# Editing a nanobody against a CdiI immunity protein

The target was a CdiI immunity protein domain-containing protein from unclassified Nocardioides.

Target sequence: MIADEHPVLRTLLAAYLDQSVGEMSQAERIAEFVDTNDSSVVRQALADLDAVLSRPDPPTEEVQRLANHRLPDDTSTTAWLDSIRQAISTHSGVVEQSEPPGEGDGPRR

Starting nanobody, numbered sequentially along its chain: DVQLQESGGGLVQAGGSLRLSCAASGSVSSMMMLGWWRQAPGKEREFVARILASGIKALADSVKGRFTISIDSAENTLALQMNRLKPEDTAVYYCFAFGFGEYWGQGTQVTVSS

Modelled complex:
């Protein structure tokens, strides 16, 4: 569960990505998170997202509750979380060291 | 719109290997997720493996260590390498893509004999 295992991701979803408040775009909210937190917190958010996204099933109900965001199924939840991960990585300049999908991938990420 | 076509299914002995391919055409550059699902007789369709736009992969626990998912971006081909096959892997395997909608292939039969 995110609340127990991933407190930084919990804060990102509940405090920055709450869809019920504010007029800021997702890109602007992510920029605020990256710009107002230490780089160690931003790296931990990416690690939390990687851990959740590497599981077969996302915690869809918990994500919906934390972010006040309607997500109709696990596929939509996974895609949305991945879009957040990519946006944080792009804005912060922290790029995952793993290779792109393809023949170059080893048996482990 | 995206069109998906699977190939590579067939009959194989337990312990053997197969490689499934899924050729994708159409608006593939906007896909957020590509993957494989399977359906055995009398069972619901179940998740096998996926790759996200970020490159993060996930596999079902029942296939971890035996199956590998990959993309050949030059050919727009999603692949599933299936090693150490077991009779319980017998199913119709479906290619799946997610973007502005859900897209499914027609399926390819994999049969693993004991």
């Amino acid at each position: 569960m995110i609340a127990d295992e991933h407190p930084v991701l919990r804060t990102l979803l509940a405090a920055y990505l709450d869809q019920s408040v504010g007029e800021m775009s997702q890109a602007e909210r992510i920029a605020e998170f990256v710009d107002t937190n230490d780089s160690s917190v931003v790296r931990q958010a990416l690690a939390d997202l990687d851990a959740v996204l590497s599981r077969p099933d996302p915690p869809t109900e918990e994500v919906q509750r934390l972010a006040n965001h309607r997500l109709p199924d696990d596929t939509s939840t996974t895609a949305w979380l991945d879009s957040i991960r990519q946006a944080i990585s792009t804005h912060s300049g922290v790029v995952e060291q793993s290779e792109p999908p393809g023949e170059g991938d080893g048996p482990r990420r | 719109d995206v069109q998906l076509q699977e190939s590579g299914g067939g009959l194989v002995q337990a312990g053997g290997s197969l490689r499934l391919s899924c050729a994708a055409s159409g608006s593939v550059s906007s896909m957020m997720m590509l993957g494989w699902w399977r359906q055995a007789p009398g069972k619901e369709r179940e998740f096998v493996a996926r790759i996200l736009a970020s490159g993060i992969k996930a596999l079902a626990d029942s296939v971890k260590g035996r199956f590998t998912i990959s993309i050949d971006s030059a050919e727009n081909t999603l692949a599933l390498q299936m090693n150490r096959l077991k009779p319980e892997d017998t199913a119709v395997y479906y290619c799946f893509a997610f973007g502005f909608g859900e897209y499914w292939g027609q399926g390819t039969q994999v049969t693993v004999s004991s």

All structures and changes in binding described here were computed, and none was measured.

## CDR3 and the target helix at Thr75

The first mutant carried the nanobody edits p.Phe98Leu and p.Gly99Leu. Phe98 had rested against target Thr75 and Ala79, while Gly99 had no lasting contact. It ranked worse than the parent sequence, the best design so far. Leu98 kept only target Thr75, and binder Met32 also lost target Ala79, so reduced cover of this helix may have been the cost here.

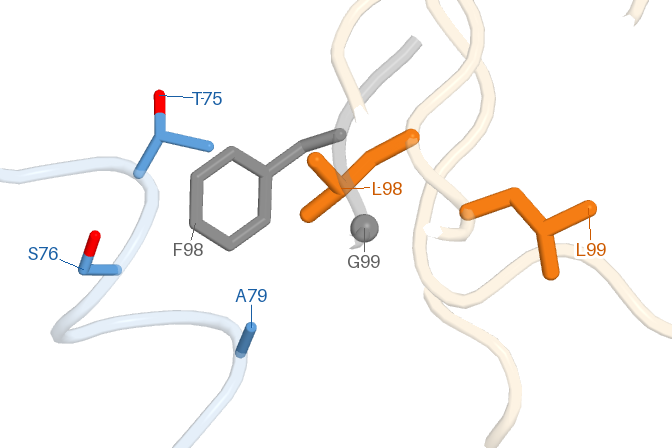
The edits p.Phe98Leu and p.Gly99Leu, with old side chains in gray, new ones in orange, and target Thr75, Ser76 and Ala79 in blue. Dashes in these pictures mark polar contacts in a single prediction; a bond that most other predictions lack is treated as absent in the text.

Next, p.Ile51Leu changed a residue with no stable contact, and p.Phe96Met replaced a ring lying against target Thr75. The mutant ranked far worse and could not be placed reliably on the target. Either edit might have disturbed the support of the binding loops.

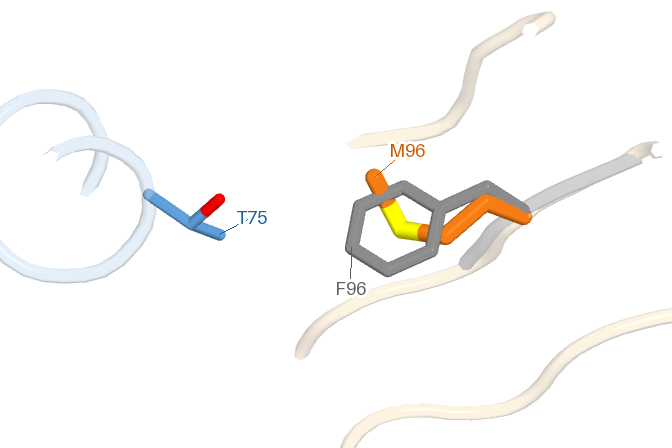
The edit p.Phe96Met beside target Thr75, superimposed on the parent's pose.

## CDR2 and neighboring CDR1

The edits p.Arg50Gln and p.Gly55Leu came together. Arg50 had hydrogen-bonded to the backbone of target Leu53 and Arg55 and touched target Thr78; Gly55 had no regular partner. This pair ranked far worse, with no dependable binding mode. Glutamine may have fallen short of arginine's reach, or leucine may have strained the CDR2 turn.

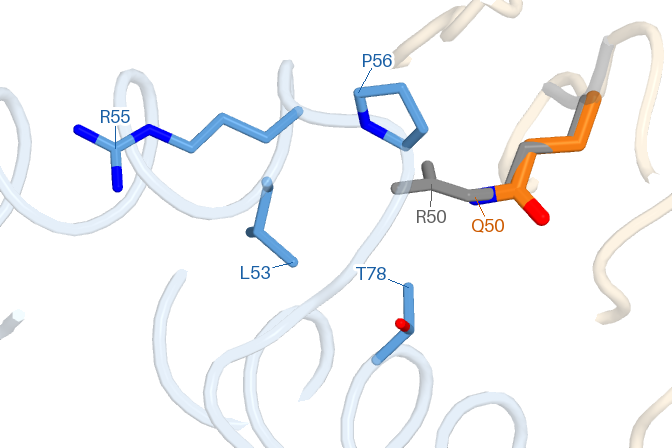
The edit p.Arg50Gln on the parent's pose, with target Leu53, Arg55, Pro56 and Thr78.

Another mutant combined p.Leu52Tyr with p.Gly55Ala. Of the two old residues, only Leu52 had engaged the target, at Leu53, Thr78 and Asp82. The design ranked far worse, and its placement was uncertain. A bulky ring may not have fitted, although losing glycine's flexibility was also a possible cause.

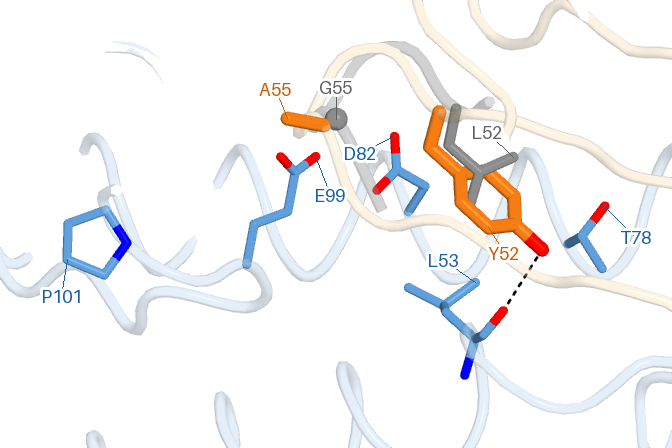
The edits p.Leu52Tyr and p.Gly55Ala with target Leu53, Thr78 and Asp82.

In CDR1, p.Met32Leu replaced a side chain touching target Ala79. This mutant ranked better and became the parent sequence. Leucine made the same contact, so the contacts did not explain the gain; perhaps its less flexible side chain settled more readily against the alanine methyl group.

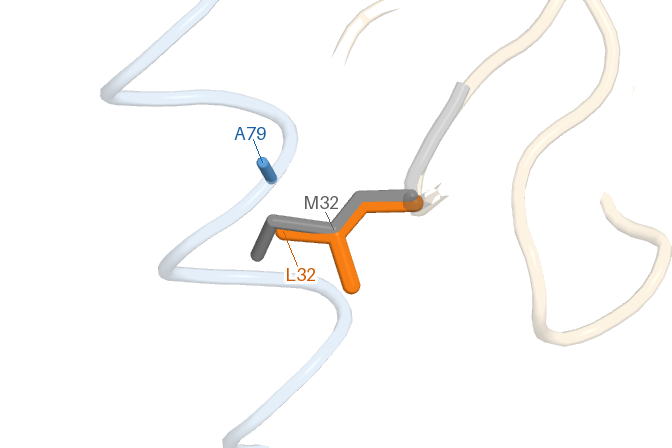
The edit p.Met32Leu beside target Ala79.

The edits p.Leu52Ile and p.Ser54Ala followed. Leu52 had lain among target Leu53, Thr78 and Asp82, while binder Ser54 had hydrogen-bonded to that aspartate through both backbone and side chain and touched target Gln86. The mutant ranked far worse and lacked a trustworthy pose. Loss of the hydroxyl or isoleucine's branching near the backbone could have been responsible.

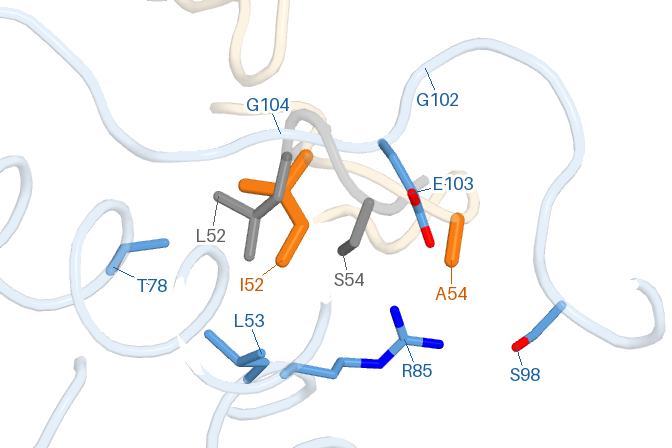
The edits p.Leu52Ile and p.Ser54Ala with target Leu53, Thr78 and Arg85.

Then p.Arg50Gly removed the side chain bonded to the target backbone, and p.Glu102Arg reversed a negative CDR3 charge near target Asp73. Together they ranked far worse, leaving no clear binding mode. Any relief of charge repulsion may have been outweighed by the loss of Arg50.

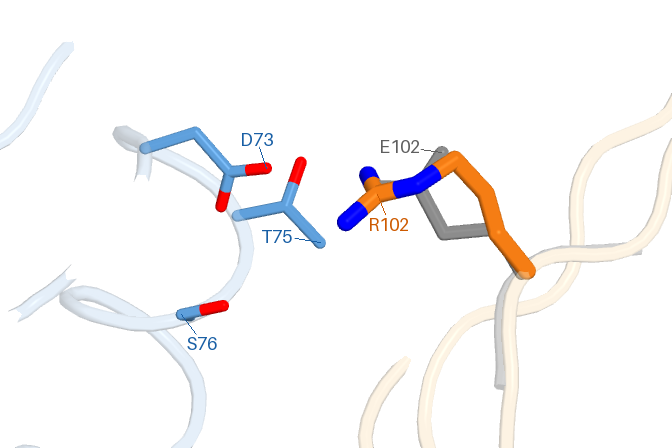
The edit p.Glu102Arg on the parent's pose, with target Asp73, Thr75 and Ser76.

On its own, p.Ile56Val shortened a side chain resting on target Asp50 and Leu53. It ranked far worse, and the complex could not be modelled with confidence. This parent may have had little tolerance for even a small loss of packing.

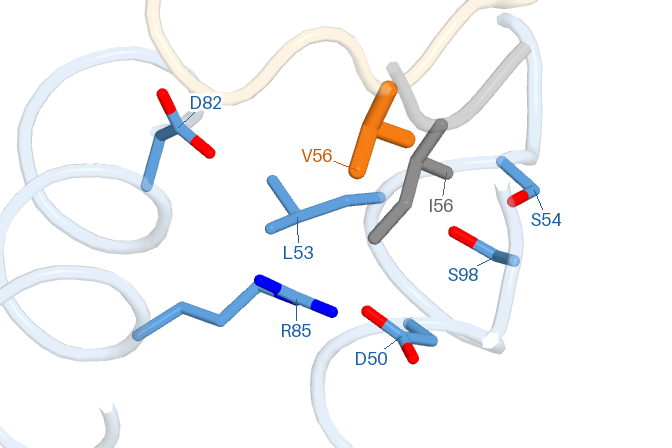
The edit p.Ile56Val with target Asp50, Leu53 and Arg85.

## The target helix from Thr75 to Gln86

One mutant joined p.Ala53Gly to p.Phe98Ile. Ala53 had only grazed target Asp82 and Gln86, whereas Phe98 had covered target Thr75 and Ala79. It ranked far worse. The nanobody shifted, Gly53 merely brushed target Asp82, and Ile98 kept target Thr75. Both Ile98 and binder Leu32 were out of contact with target Ala79, which may have hurt with no new bond to compensate.

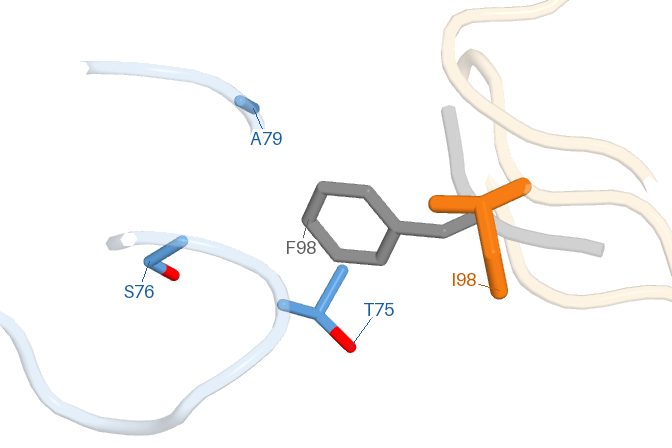
The edit p.Phe98Ile with target Thr75, Ser76 and Ala79.

The edit p.Ala53Gly, at the fringe of target Asp82 and Gln86, was then paired with p.Phe100Asp, where the ring had no persistent contact. This combination ranked better, and both edits entered the parent sequence. The Gly53 backbone now hydrogen-bonded to target Asp82, while Asp100 found no partner. Removing the methyl group plausibly let the loop approach the carboxylate in this setting, though neither edit was tested alone.

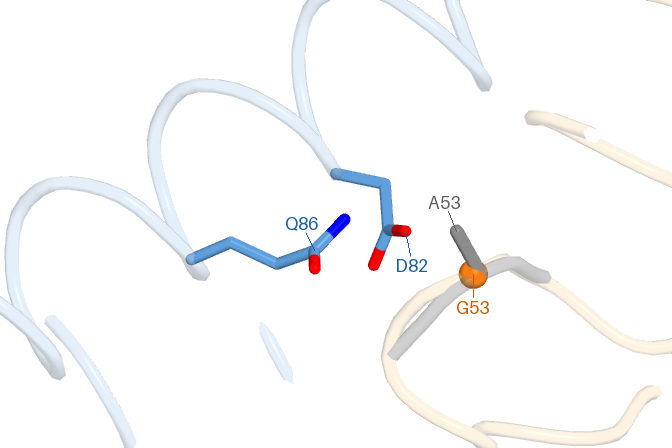
The edit p.Ala53Gly with target Asp82 and Gln86.

Next came p.Ser54Thr and p.Lys57Val. Binder Ser54 had bonded to target Asp82 and touched target Gln86; Lys57 had skimmed target Leu53 and Ser54. The mutant ranked far worse. Thr54 kept the side-chain bond and the glutamine contact, Val57 skimmed only target Ser54, and binder Ile56 gained target Arg85. However, binder positions 53 and 54 lost their backbone bonds to the aspartate, suggesting that threonine's extra methyl group displaced the turn.

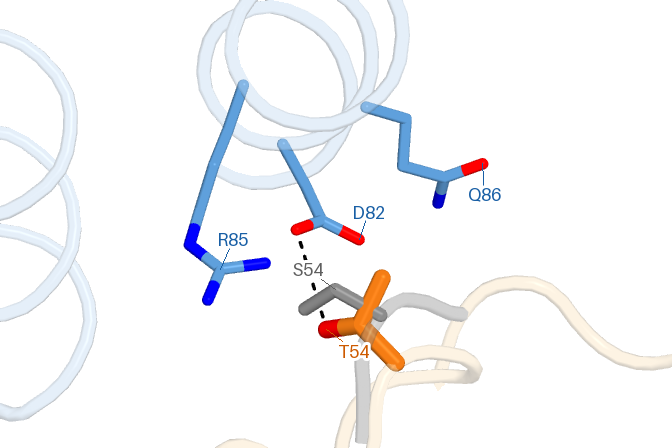
The edit p.Ser54Thr with target Asp82, Arg85 and Gln86.

The edits p.Met33Arg and p.Leu52Arg replaced a methionine lying on target Thr75 and Thr78 and a leucine meeting target Leu53, Thr78 and Asp82. The result ranked far worse and had no reliable placement. Long, charged side chains were probably hard to bury in this close packing, despite the nearby aspartate.

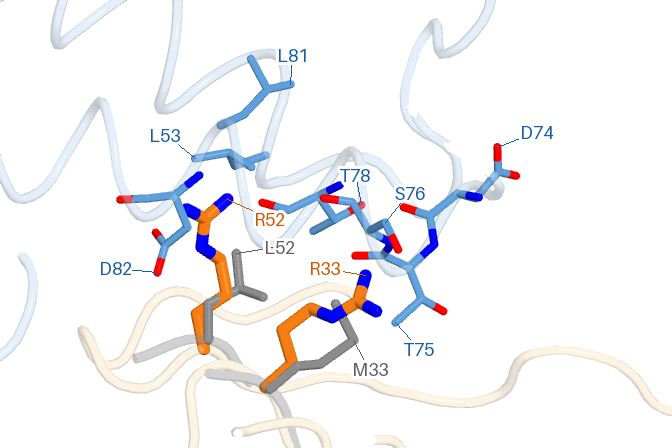
The edits p.Met33Arg and p.Leu52Arg on the parent's pose, with target Leu53, Thr75, Thr78 and Asp82.

The pair p.Phe98Leu and p.Gly99Leu was applied to the current parent sequence, where Phe98 still touched target Thr75 and Ala79 and Gly99 had no partner. The mutant ranked better, and both edits were carried forward. As before, Leu98 kept only target Thr75, Leu99 made no lasting contact, and binder residue 32 lost target Ala79, but this time the pose shifted. The contacts did not explain the reversal; the intervening edits may have allowed a seating that suited the leucines.

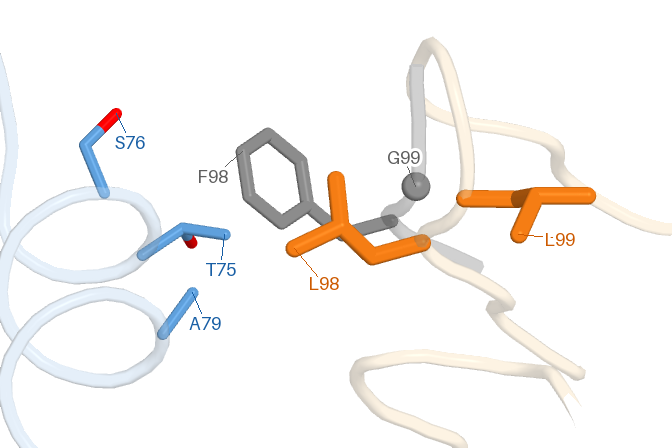
The edits p.Phe98Leu and p.Gly99Leu with target Thr75, Ser76 and Ala79.

## CDR2 between target Leu53 and Asp82

The edit p.Ser30Asp, at a position without steady contact, accompanied p.Ile56Val, where isoleucine had touched target Asp50 and Leu53. This mutant ranked about the same and was not kept. Val56 exchanged target Asp50 for Arg85, and binder Arg50 gained a hydrogen bond to the backbone of target Pro56. These contacts may have offset a shortening that the earlier parent had not tolerated.

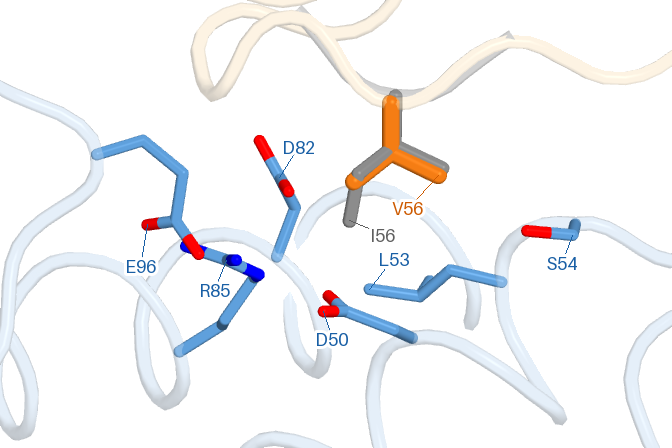
The edit p.Ile56Val with target Asp50, Leu53 and Arg85.

With p.Ala58His, a ring replaced a methyl group that had sat against target Ser54. The design ranked far worse, and no convincing complex emerged. Histidine was probably too large for this close approach.

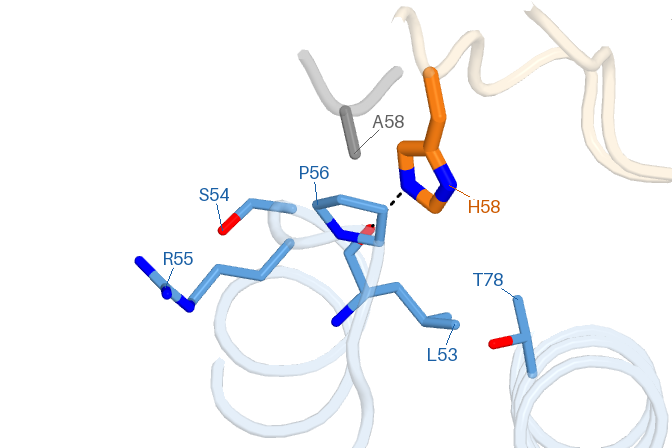
The edit p.Ala58His with target Leu53, Ser54, Arg55 and Pro56.

In another mutant, p.Leu52Ile altered the residue between target Leu53, Thr78 and Asp82, and p.Gly55Asp replaced a glycine that now brushed target Glu96. It ranked far worse, with an unresolved binding mode. Altered branching, a strained turn or repulsion between the acids could each have contributed.

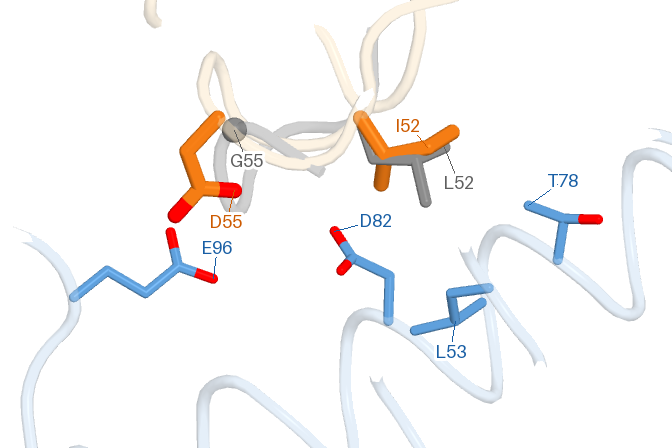
The edits p.Leu52Ile and p.Gly55Asp on the parent's pose, with target Leu53, Thr78, Asp82 and Glu96.

The edits p.Ser29Leu and p.Ile56Val changed a serine with no regular partner and the isoleucine on target Asp50 and Leu53. The mutant ranked roughly level with the parent sequence, which was retained. Leu29 found no partner, Val56 met target Leu53 and Arg85, and binder Arg50 again bonded to the backbone of target Pro56, suggesting the same even trade.

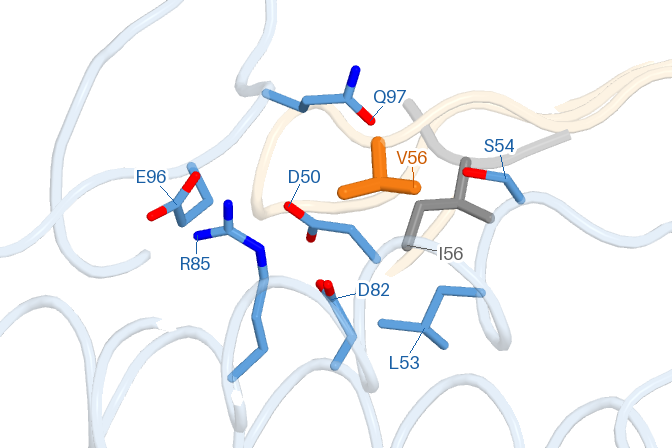
The edit p.Ile56Val with target Asp50, Leu53, Arg85 and Glu96.

The single edit p.Gly53Ser added a side chain where the backbone had bonded to target Asp82. It ranked worse. Serine formed side-chain hydrogen bonds to target Asp82 and Gln86, but the backbone bond disappeared. The close approach allowed by glycine seemed to matter more than the added bonds.

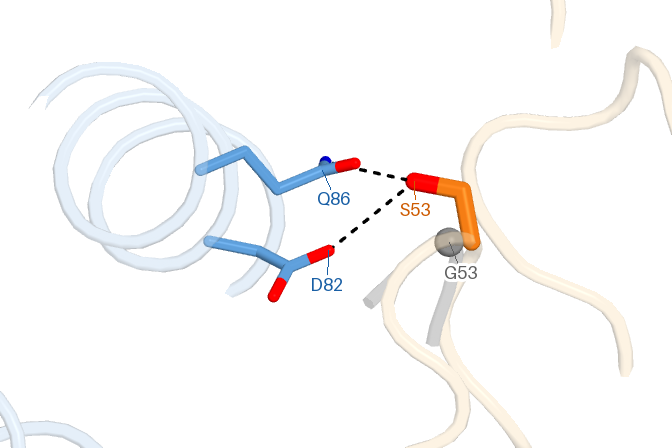
The edit p.Gly53Ser with target Asp82 and Gln86.

The edits p.Gly55Ser and p.Ile56Val replaced the glycine grazing target Glu96 and the isoleucine against target Asp50 and Leu53. This mutant ranked far worse and could not be positioned confidently. Because this parent had tolerated Val56 in other pairings, loss of the glycine was the likelier cause.

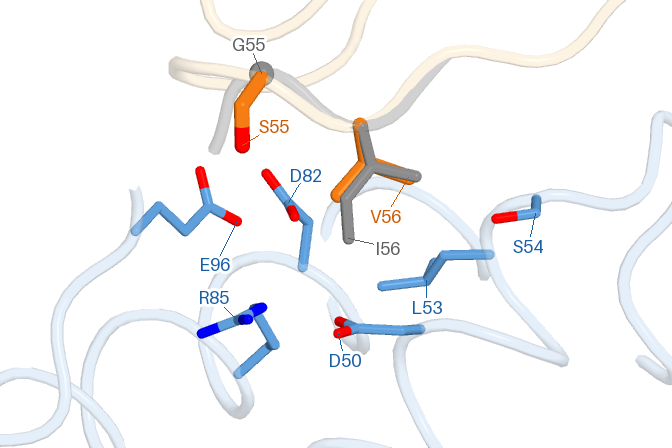
The edits p.Gly55Ser and p.Ile56Val on the parent's pose, with target Asp50, Leu53 and Glu96.

## The interface as a whole

The best design carried p.Met32Leu, p.Ala53Gly, p.Phe98Leu, p.Gly99Leu and p.Phe100Asp. It ranked far better than the starting nanobody, and its interface was predicted with confidence.

Final sequence: DVQLQESGGGLVQAGGSLRLSCAASGSVSSMLMLGWWRQAPGKEREFVARILGSGIKALADSVKGRFTISIDSAENTLALQMNRLKPEDTAVYYCFALLDGEYWGQGTQVTVSS

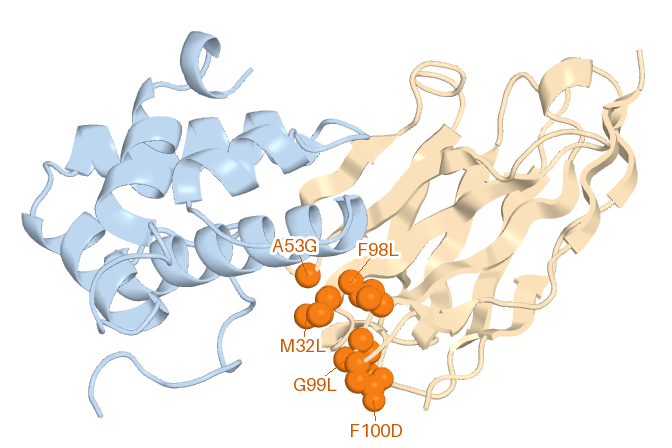
The final complex, with the target in pale blue, the binder in pale orange and side chains that differ from the start as orange spheres.

The predictions favored a binder centered on CDR2. Its Gly53 and Ser54 offered backbone groups and a small hydroxyl to target Asp82, while its long Arg50 reached the backbone of target Leu53 and Arg55. Nonpolar binder residues surrounded these bonds: Leu52 and Ile56 on target Leu53, a small Ala58 on target Ser54, Phe47 on target Pro56, and Met33 and Leu98 on target Thr75. Leucine was also preferred to methionine at binder position 32.

In the binder, the predictions disfavored serine at 53 and a bulky histidine at 58. Every mutant that replaced Met33, Arg50, Leu52, Ser54, Gly55 or Phe96 ranked far worse, which argued for keeping them, although none was edited alone. Valine at 56 and the leucines at 98 and 99 fared differently in different parents, so their predicted effect on binding depended on the rest of the sequence.